Researcher: How does a helical minibinder grip a surface where exposed aromatic rings sit among acidic side chains? The rings need cover, while the carboxylates and strand edges need polar partners. The target is a DUF4377 domain-containing protein from Bacteroidota.

Target sequence: MKTLITLFTLLSFVFVKDQETLSIKATFFGHEEGFYYFTDFNDNSFFFEGVEAAAKEKFDLTKKSFIGKKFNITYKIETTKGEYGEEYYASIIVDLVMLE

Starting binder: MEEEEERERERERERKKVRKSLRRLKHSVEQGIPVSEKSLDKIERALNELPDNPLVQSMKEELKKLKEEVKRQRERRRRRRRRRSSQ

Predicted starting complex, target first:
């Protein structure tokens, strides 16, 4: 049951990314080489590969002062290619709202 | 002399690029996001072009595990699609 629900959610997630943005609430854990790491309130890990300019202007997540801060994260998923032509799905932050 | 140092710097840059790509695909697999075997094969080709050292060997072992997991995830999705189609 849980495995089927998780797989269905991931499949919906993949199809939804082609058409709309998604939103989660999570704690910022750190940044490494352009990768942004968050953990939601259920201890699920999220990995983002980019921040659009508008969100970057609101919060520069390369700063350590934001580690431990909670955000409402709006993001999109794009099909993209890596440096060796490998196709993958990238999660890109389009908006950030800090939670109090 | 300087050419040898530049070649080593270039190899280090390539190792970093491959590691970054491998880390990216590993995160996708861990989150259950689909990753194609073709994408992993491209990373494998890049690894095979690097001079062997402990880091490269470690990445090859990790890639082998990822390929096995991707095959298992693909097979699970295939079985579920067949069941839905029979409904």
């Amino acid at each position: 049951m849980k495995t089927l629900i998780t797989l269905f959610t991931l499949l919906s997630f993949v199809f939804v990314k082609d058409q709309e943005t998604l939103s989660i609430k999570a704690t910022f854990f750190g940044h490494e080489e352009g990768f942004y790491y968050f953990t939601d309130f259920n201890d699920n890990s999220f990995f983002f590969e980019g921040v659009e300019a508008a969100a970057k202007e609101k919060f520069d997540l390369t700063k350590k002062s934001f580690i431990g801060k909670k955000f409402n994260i709006t993001y999109k998923i794009e099909t993209t290619k890596g440096e060796y032509g490998e196709e993958y799905y990238a999660s890109i932050i389009v908006d950030l709202v800090m939670l109090e | 002399m300087e050419e040898e140092e530049e070649r080593e710097r270039e190899r280090e840059r390539e190792r970093k690029k491959v590691r970054k790509s491998l880390r990216r695909l590993k995160h996708s697999v861990e989150q259950g996001i689909p990753v194609s075997e073709k994408s992993l094969d491209k990373i494998e080709r890049a690894l095979n072009e690097l001079p062997d050292n402990p880091l490269v060997q470690s990445m090859k072992e990790e890639l082998k595990k990822l390929k096995e997991e991707v095959k298992r995830q693909r097979e699970r999705r295939r079985r579920r699609r067949r069941r839905r189609s029979s409904q």

Modeller: Every structure here is computed, and every effect on binding is judged from a prediction model's assessment of the interface, not measured. Each design mutates the best binder so far, which we call the template.

Researcher: The binder's R80, on helix 3, makes no lasting contact with the target. What does R80W do?

Modeller: Predicted affinity is about the same, so the template stays. The tryptophan finds no steady partner either, although the binder's R23 gains a hydrogen bond to target Y37.

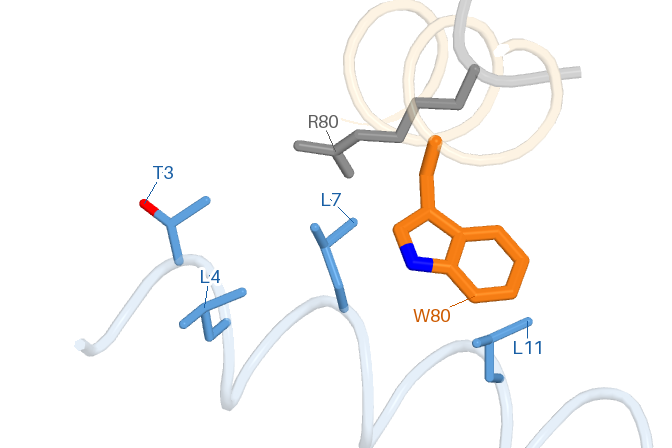
R80W with target T3, L4, L7 and L11, showing the old side chain in gray, the new in orange and target residues in blue. These views use one predicted model apiece and draw its polar contacts as dashes; only those that persist from model to model count as bonds in the text.

Researcher: On helix 2, I43 rests against target Y84 and E86. What about I43N?

Modeller: Predicted affinity falls, and the binder cannot be placed reliably. A polar amide is probably a poor substitute for hydrocarbon against the tyrosine ring.

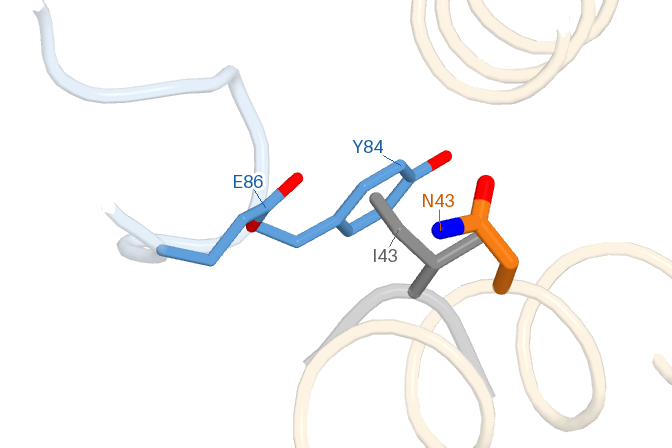
I43N with target Y84 and E86.

Researcher: On helix 1, E14 hydrogen-bonds to target Y84, while S21 touches that ring and hydrogen-bonds to target E86. How does E14M+S21L fare?

Modeller: It underperforms in silico and leaves the binding geometry uncertain. Neither new side chain can replace those hydrogen bonds, a plausible cause, though the two effects cannot be separated.

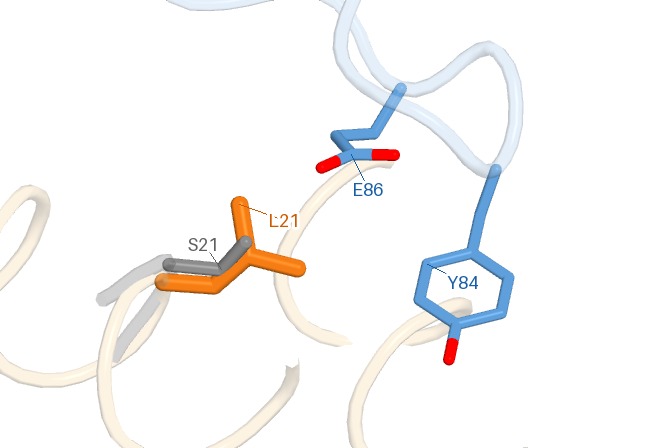
S21L with target Y84 and E86.

Researcher: Q31 on helix 1 grazes target S45, F46 and F47, and I33 in the following loop leans on target Y89. What happens with Q31M+I33L?

Modeller: Predicted affinity is much higher, and this becomes the template. L33 reaches target I77 as well as Y89, while M31 just brushes I77 and S91. The binder's R23, L25 and S28 also settle against target F47, E86 and Y89, respectively. Better nonpolar cover around I77 may explain the gain, but the credit belongs to the pair.

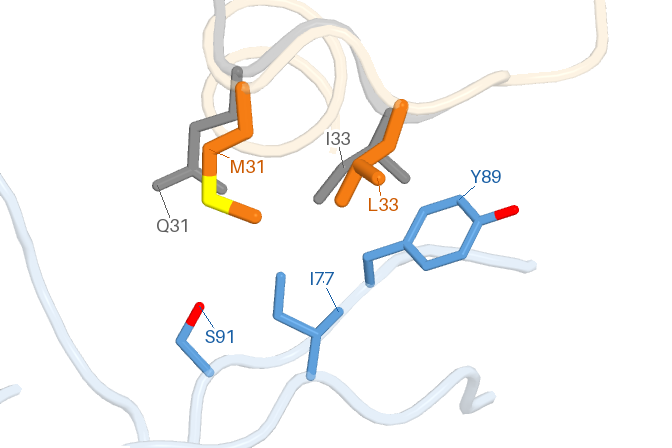
Q31M+I33L with target I77, Y89 and S91, the old binder overlaid on the new pose.

Researcher: The binder's K20 lies against target F35, and its K42 contacts target G85 and E86, hydrogen-bonding to the G85 backbone. And K20Q+K42R?

Modeller: The modelled interaction gets weaker. Q20 keeps F35 and bonds to target E33, while R42 moves its backbone bond to target Y84. The binder's R23 loses target F47, but these contacts give no clear explanation.

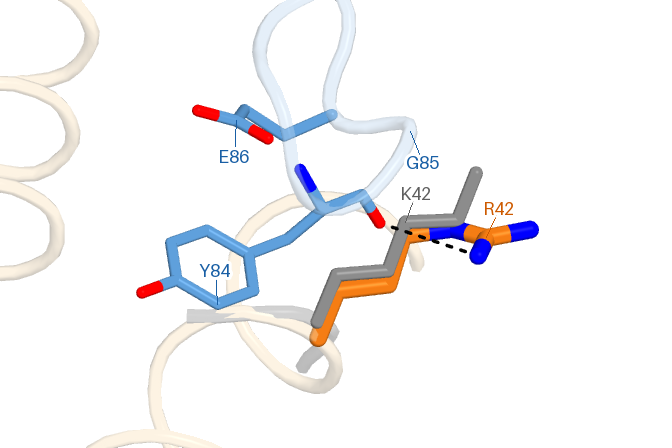
K42R with target Y84, G85 and E86, the old binder overlaid on the new pose.

Researcher: What about P51D, at a binder loop position with no stable target contact?

Modeller: Predicted affinity holds level, and proline stays. The aspartate does not engage the target either.

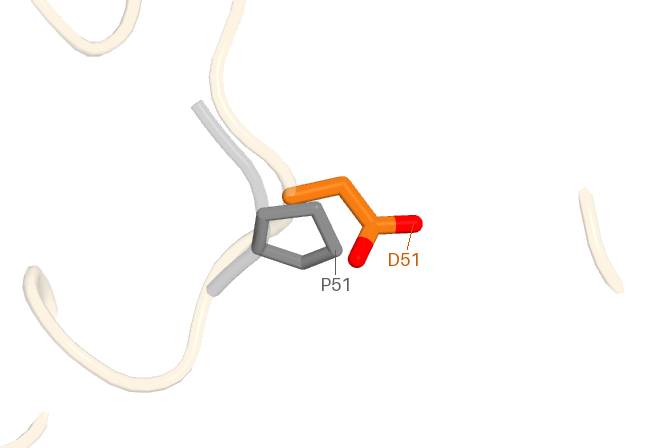
P51D, with no target residue near enough to show.

Researcher: On helix 1, K20 touches target F35 and H27 touches target F47. What does K20R+H27V give?

Modeller: It comes out behind in the prediction. R20 leaves F35 for a salt bridge with target E83, V27 covers F35 and F47, and the binder's M31 meets target F46 and F47. However, the binder's R23, R24 and S28 lose packing against target F47, E49 and Y89, respectively, which may outweigh the additions.

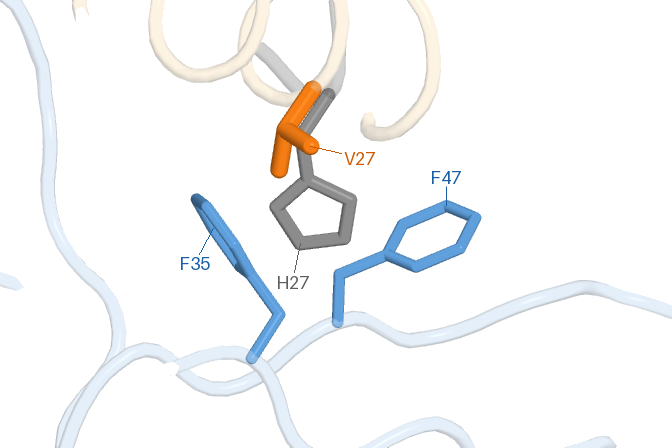
H27V with target F35 and F47, the old binder overlaid on the new pose.

Researcher: V18 on helix 1 and A46 on helix 2 both sit against target Y84. How does V18H+A46Q do?

Modeller: Predicted affinity falls sharply, and no trustworthy arrangement of the complex emerges. The small nonpolar residues probably form a niche for the tyrosine that larger, polar ones disrupt, though either mutation could be responsible.

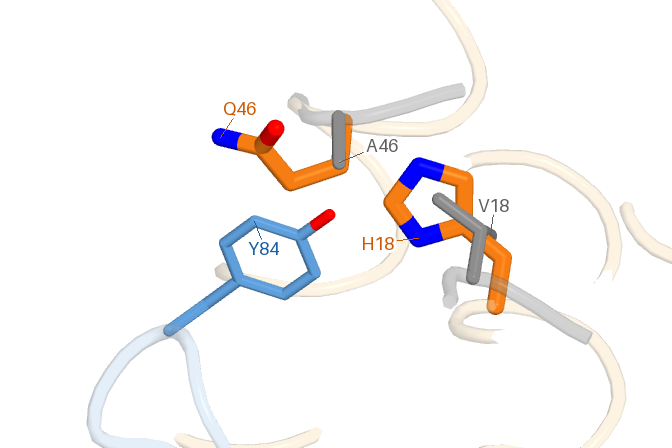
V18H+A46Q with target Y84.

Researcher: What about H27Q alone, replacing the histidine that lies on target F47?

Modeller: The modelled interaction gets stronger, and Q27 joins the template. It contacts target F46 and F47 and hydrogen-bonds to the F47 backbone. Glutamine seems suited to this strand because its methylenes can pack while its amide reaches the main chain.

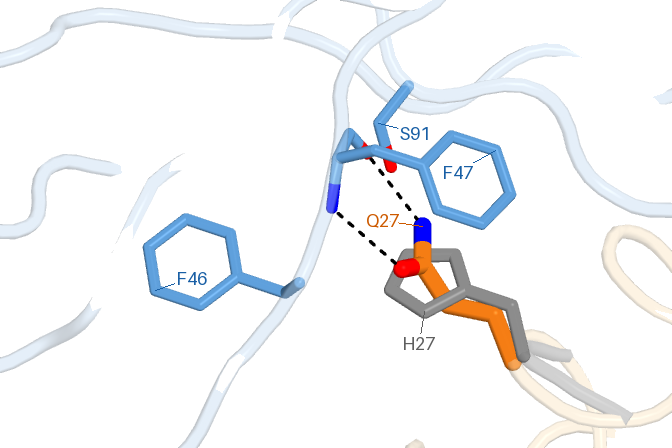
H27Q with target F46, F47 and S91.

Researcher: The binder's S21 still touches target Y84 and bonds to E86. What comes of S21Y?

Modeller: Predicted affinity is much lower. The tyrosine contacts target G82, E83, Y84 and E86, trading the E86 hydrogen bond for one to the E83 backbone. Farther along the helix, L25 loses target E86, and S28 loses both its packing and its backbone bond with target Y89. The bulky ring probably keeps the helix from seating fully.

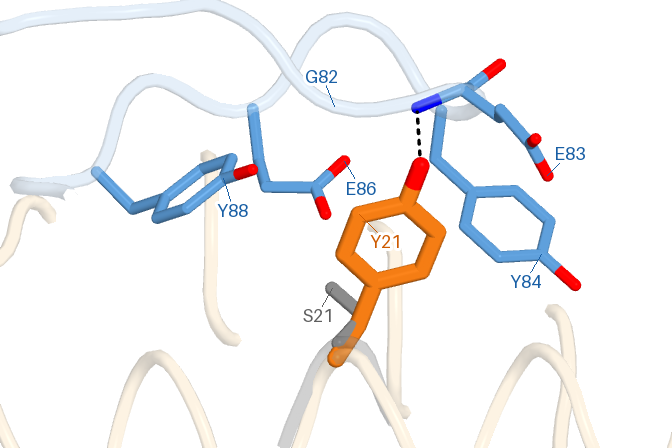
S21Y with target G82, E83, Y84, E86 and Y88.

Researcher: S28 on helix 1 rests on target Y89 and hydrogen-bonds to its backbone. And S28N?

Modeller: It comes out ahead in the prediction and becomes the template. N28 makes the same kinds of contact, so the cause is not obvious locally. The binder's K16 gains a salt bridge to target E33 and its R24 meets target F47, while its S21 and L25 lose packing on target Y84 and E86. A small resettling of the helix may be what helps.

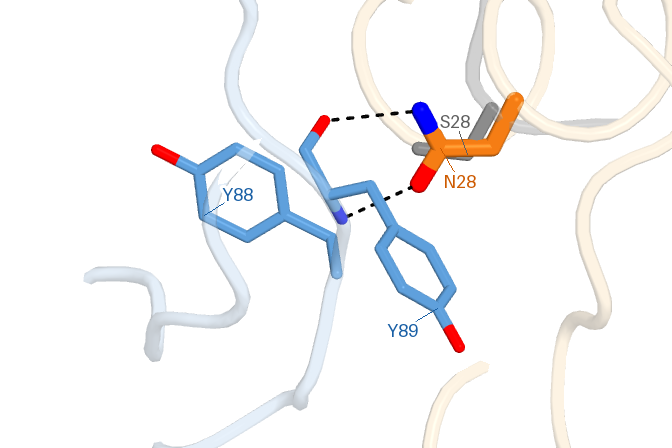
S28N with target Y88 and Y89.

Researcher: Neither R82 nor S86 on helix 3 holds a target contact. What does R82L+S86L do?

Modeller: Predicted affinity barely moves, so neither is kept. The leucines find no steady partner on the target.

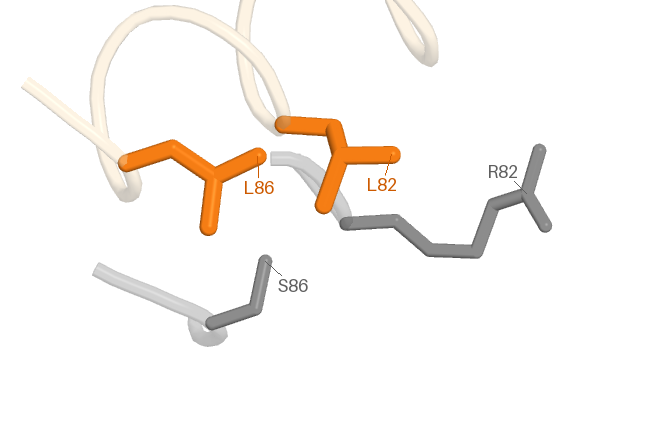
R82L+S86L, the old binder overlaid on the new pose, with no target residue in range.

Researcher: The binder's L25 skims target E87 and Y88, and its S39 touches target E86 and bonds to the E87 backbone. How about L25T+S39T?

Modeller: This design underperforms in silico. T39 preserves the serine's contacts, but T25 has no lasting ones. The binder's E14 loses its bond to target Y84 and its I43 leaves target E86, perhaps costing more than its S21 and R24 regain by packing on target Y84 and E49.

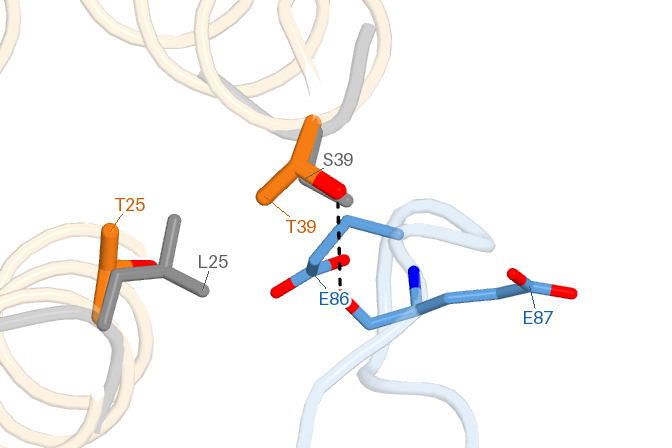
L25T+S39T with target E86 and E87, the old binder overlaid on the new pose.

Researcher: R24 on helix 1 lies against target F35, F47 and Y88, forms a salt bridge with E49 and hydrogen-bonds to Y88. What happens with R24L?

Modeller: The modelled interaction gets far weaker. Leucine retains only F47, the binder shifts, and its K16, K20 and R23 lose their polar links to target E33 and Y37. Arginine likely anchors the helix by serving the rings and the acid at once, which leucine cannot do.

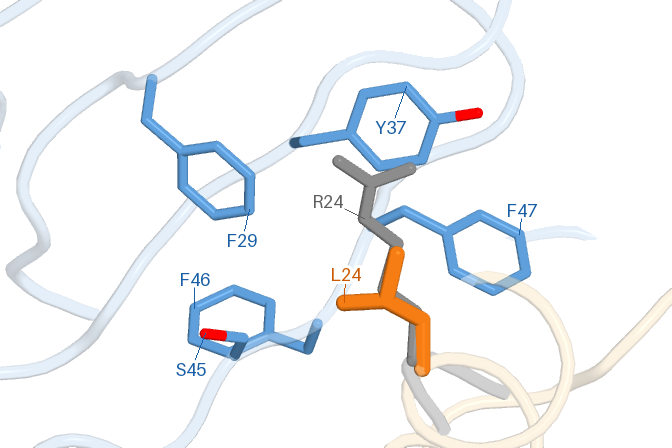
R24L with target F29, Y37, S45, F46 and F47, the old binder overlaid on the new pose.

Researcher: E30 is on the same helix, without a regular target partner. And E30A?

Modeller: The prediction is essentially a tie, and the template stands. Alanine also stays out of the interface.

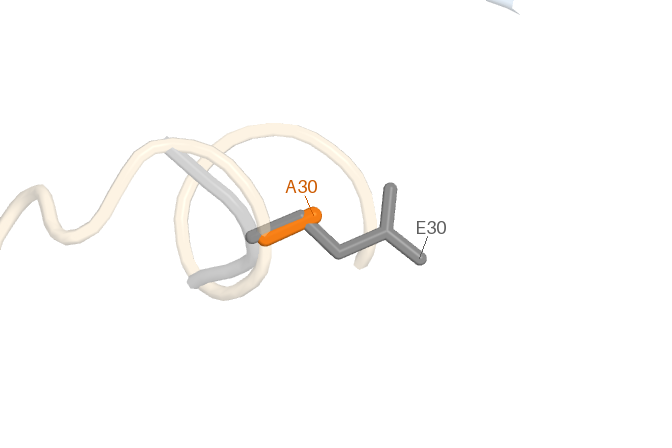
E30A, with no target residue close enough to draw.

Researcher: What about R24D+Q27N, changing the arginine that pairs with target E49 and the glutamine that bonds to the target's F47 backbone?

Modeller: Predicted affinity falls steeply, with no dependable placement of the binder. Aspartate would bring negative charge toward E49, and asparagine may be too short to reach the backbone. Their separate shares are unknown.

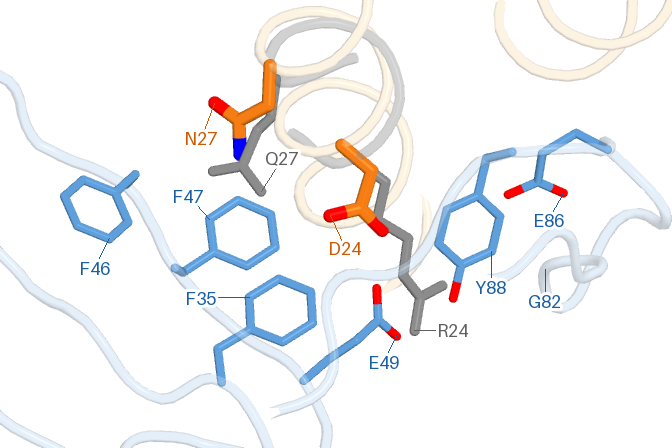
R24D+Q27N overlaid on the earlier pose, with target residues including F35, F47, E49 and Y88.

Researcher: And R82L by itself, where the binder's arginine has no persistent target contact?

Modeller: Predicted affinity is about unchanged, and it is not adopted. L82 stays unengaged, and the binder's R24 loses its packing on target F47 at no evident cost.

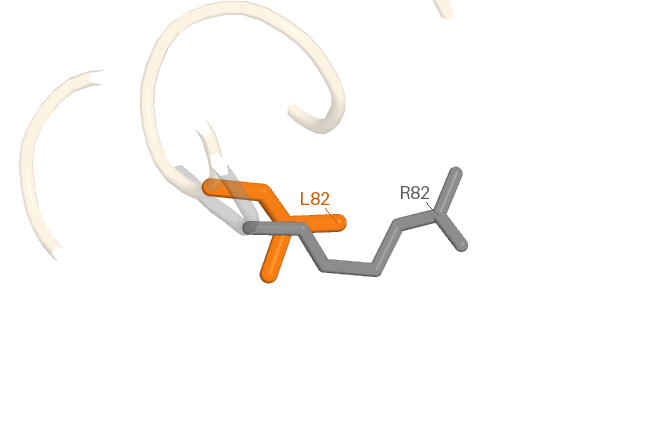
R82L, the old binder overlaid on the new pose, with no target residue nearby.

Researcher: What does S39D do to the helix 2 serine that touches target E86 and bonds to the E87 backbone?

Modeller: It draws level in silico, so serine stays. Aspartate keeps both contacts despite the neighbouring acid. The binder's S21 and L25 gain packing while its R24 and K42 lose some, possibly an even trade.

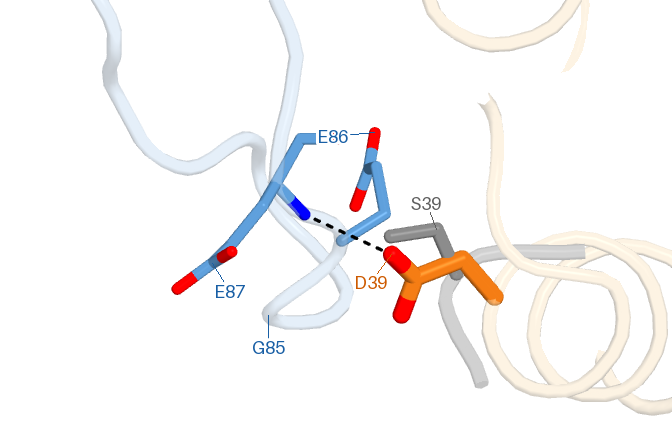
S39D with target G85, E86 and E87.

Researcher: The binder's L25 only brushes target E87 and Y88. How does L25H fare?

Modeller: Predicted affinity is similar, and the template is retained. Histidine contacts target E86 and Y88 and bonds to the E87 backbone, but the binder's R24 and I43 lose packing on target F47 and E86, which may cancel the benefit.

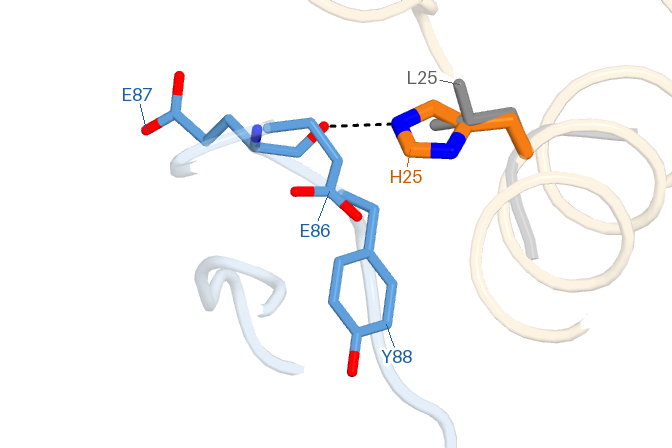
L25H with target E86, E87 and Y88.

Researcher: Which design is best overall?

Modeller: The one carrying H27Q+S28N+Q31M+I33L. Its predicted affinity is much higher than that of the starting binder, and its interface is modelled with confidence.

Final sequence: MEEEEERERERERERKKVRKSLRRLKQNVEMGLPVSEKSLDKIERALNELPDNPLVQSMKEELKKLKEEVKRQRERRRRRRRRRSSQ

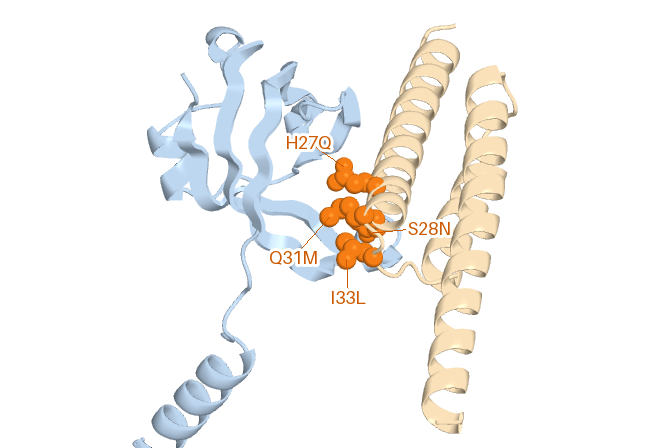
The whole final complex, with the target in pale blue, the binder in pale orange and the side chains of H27Q+S28N+Q31M+I33L as orange spheres.

Researcher: So what does this target want from a binder?

Modeller: The predictions favor a helix 1 that combines packing with polar bonds. At its centre is arginine at binder position 24, pairing with target E49 amid F35, F47 and Y88. Glutamine at 27 and asparagine at 28 bond to the target backbone at F47 and Y89. Methionine at 31 and leucine at 33, favored as a pair, cover target I77, with the leucine also on Y89.

Around target Y84 and E86, the predictions favor keeping the binder's small nonpolar V18 and A46, its hydrophobic I43, and its hydrogen-bonding E14 and S21, though several of these change only in pairs. The binder's K16 and K17 meet target E33 and E83, and its K20, S39 and K42 bond to the target backbone.

They argue against leucine or an acid at binder position 24, bulk at 21, and larger or more polar residues in the niche around target Y84. The mutations at binder positions 30 and 51 and on helix 3 make little predicted difference. Added contacts alone are a poor guide, since a side chain that gains partners can cost its neighbours theirs.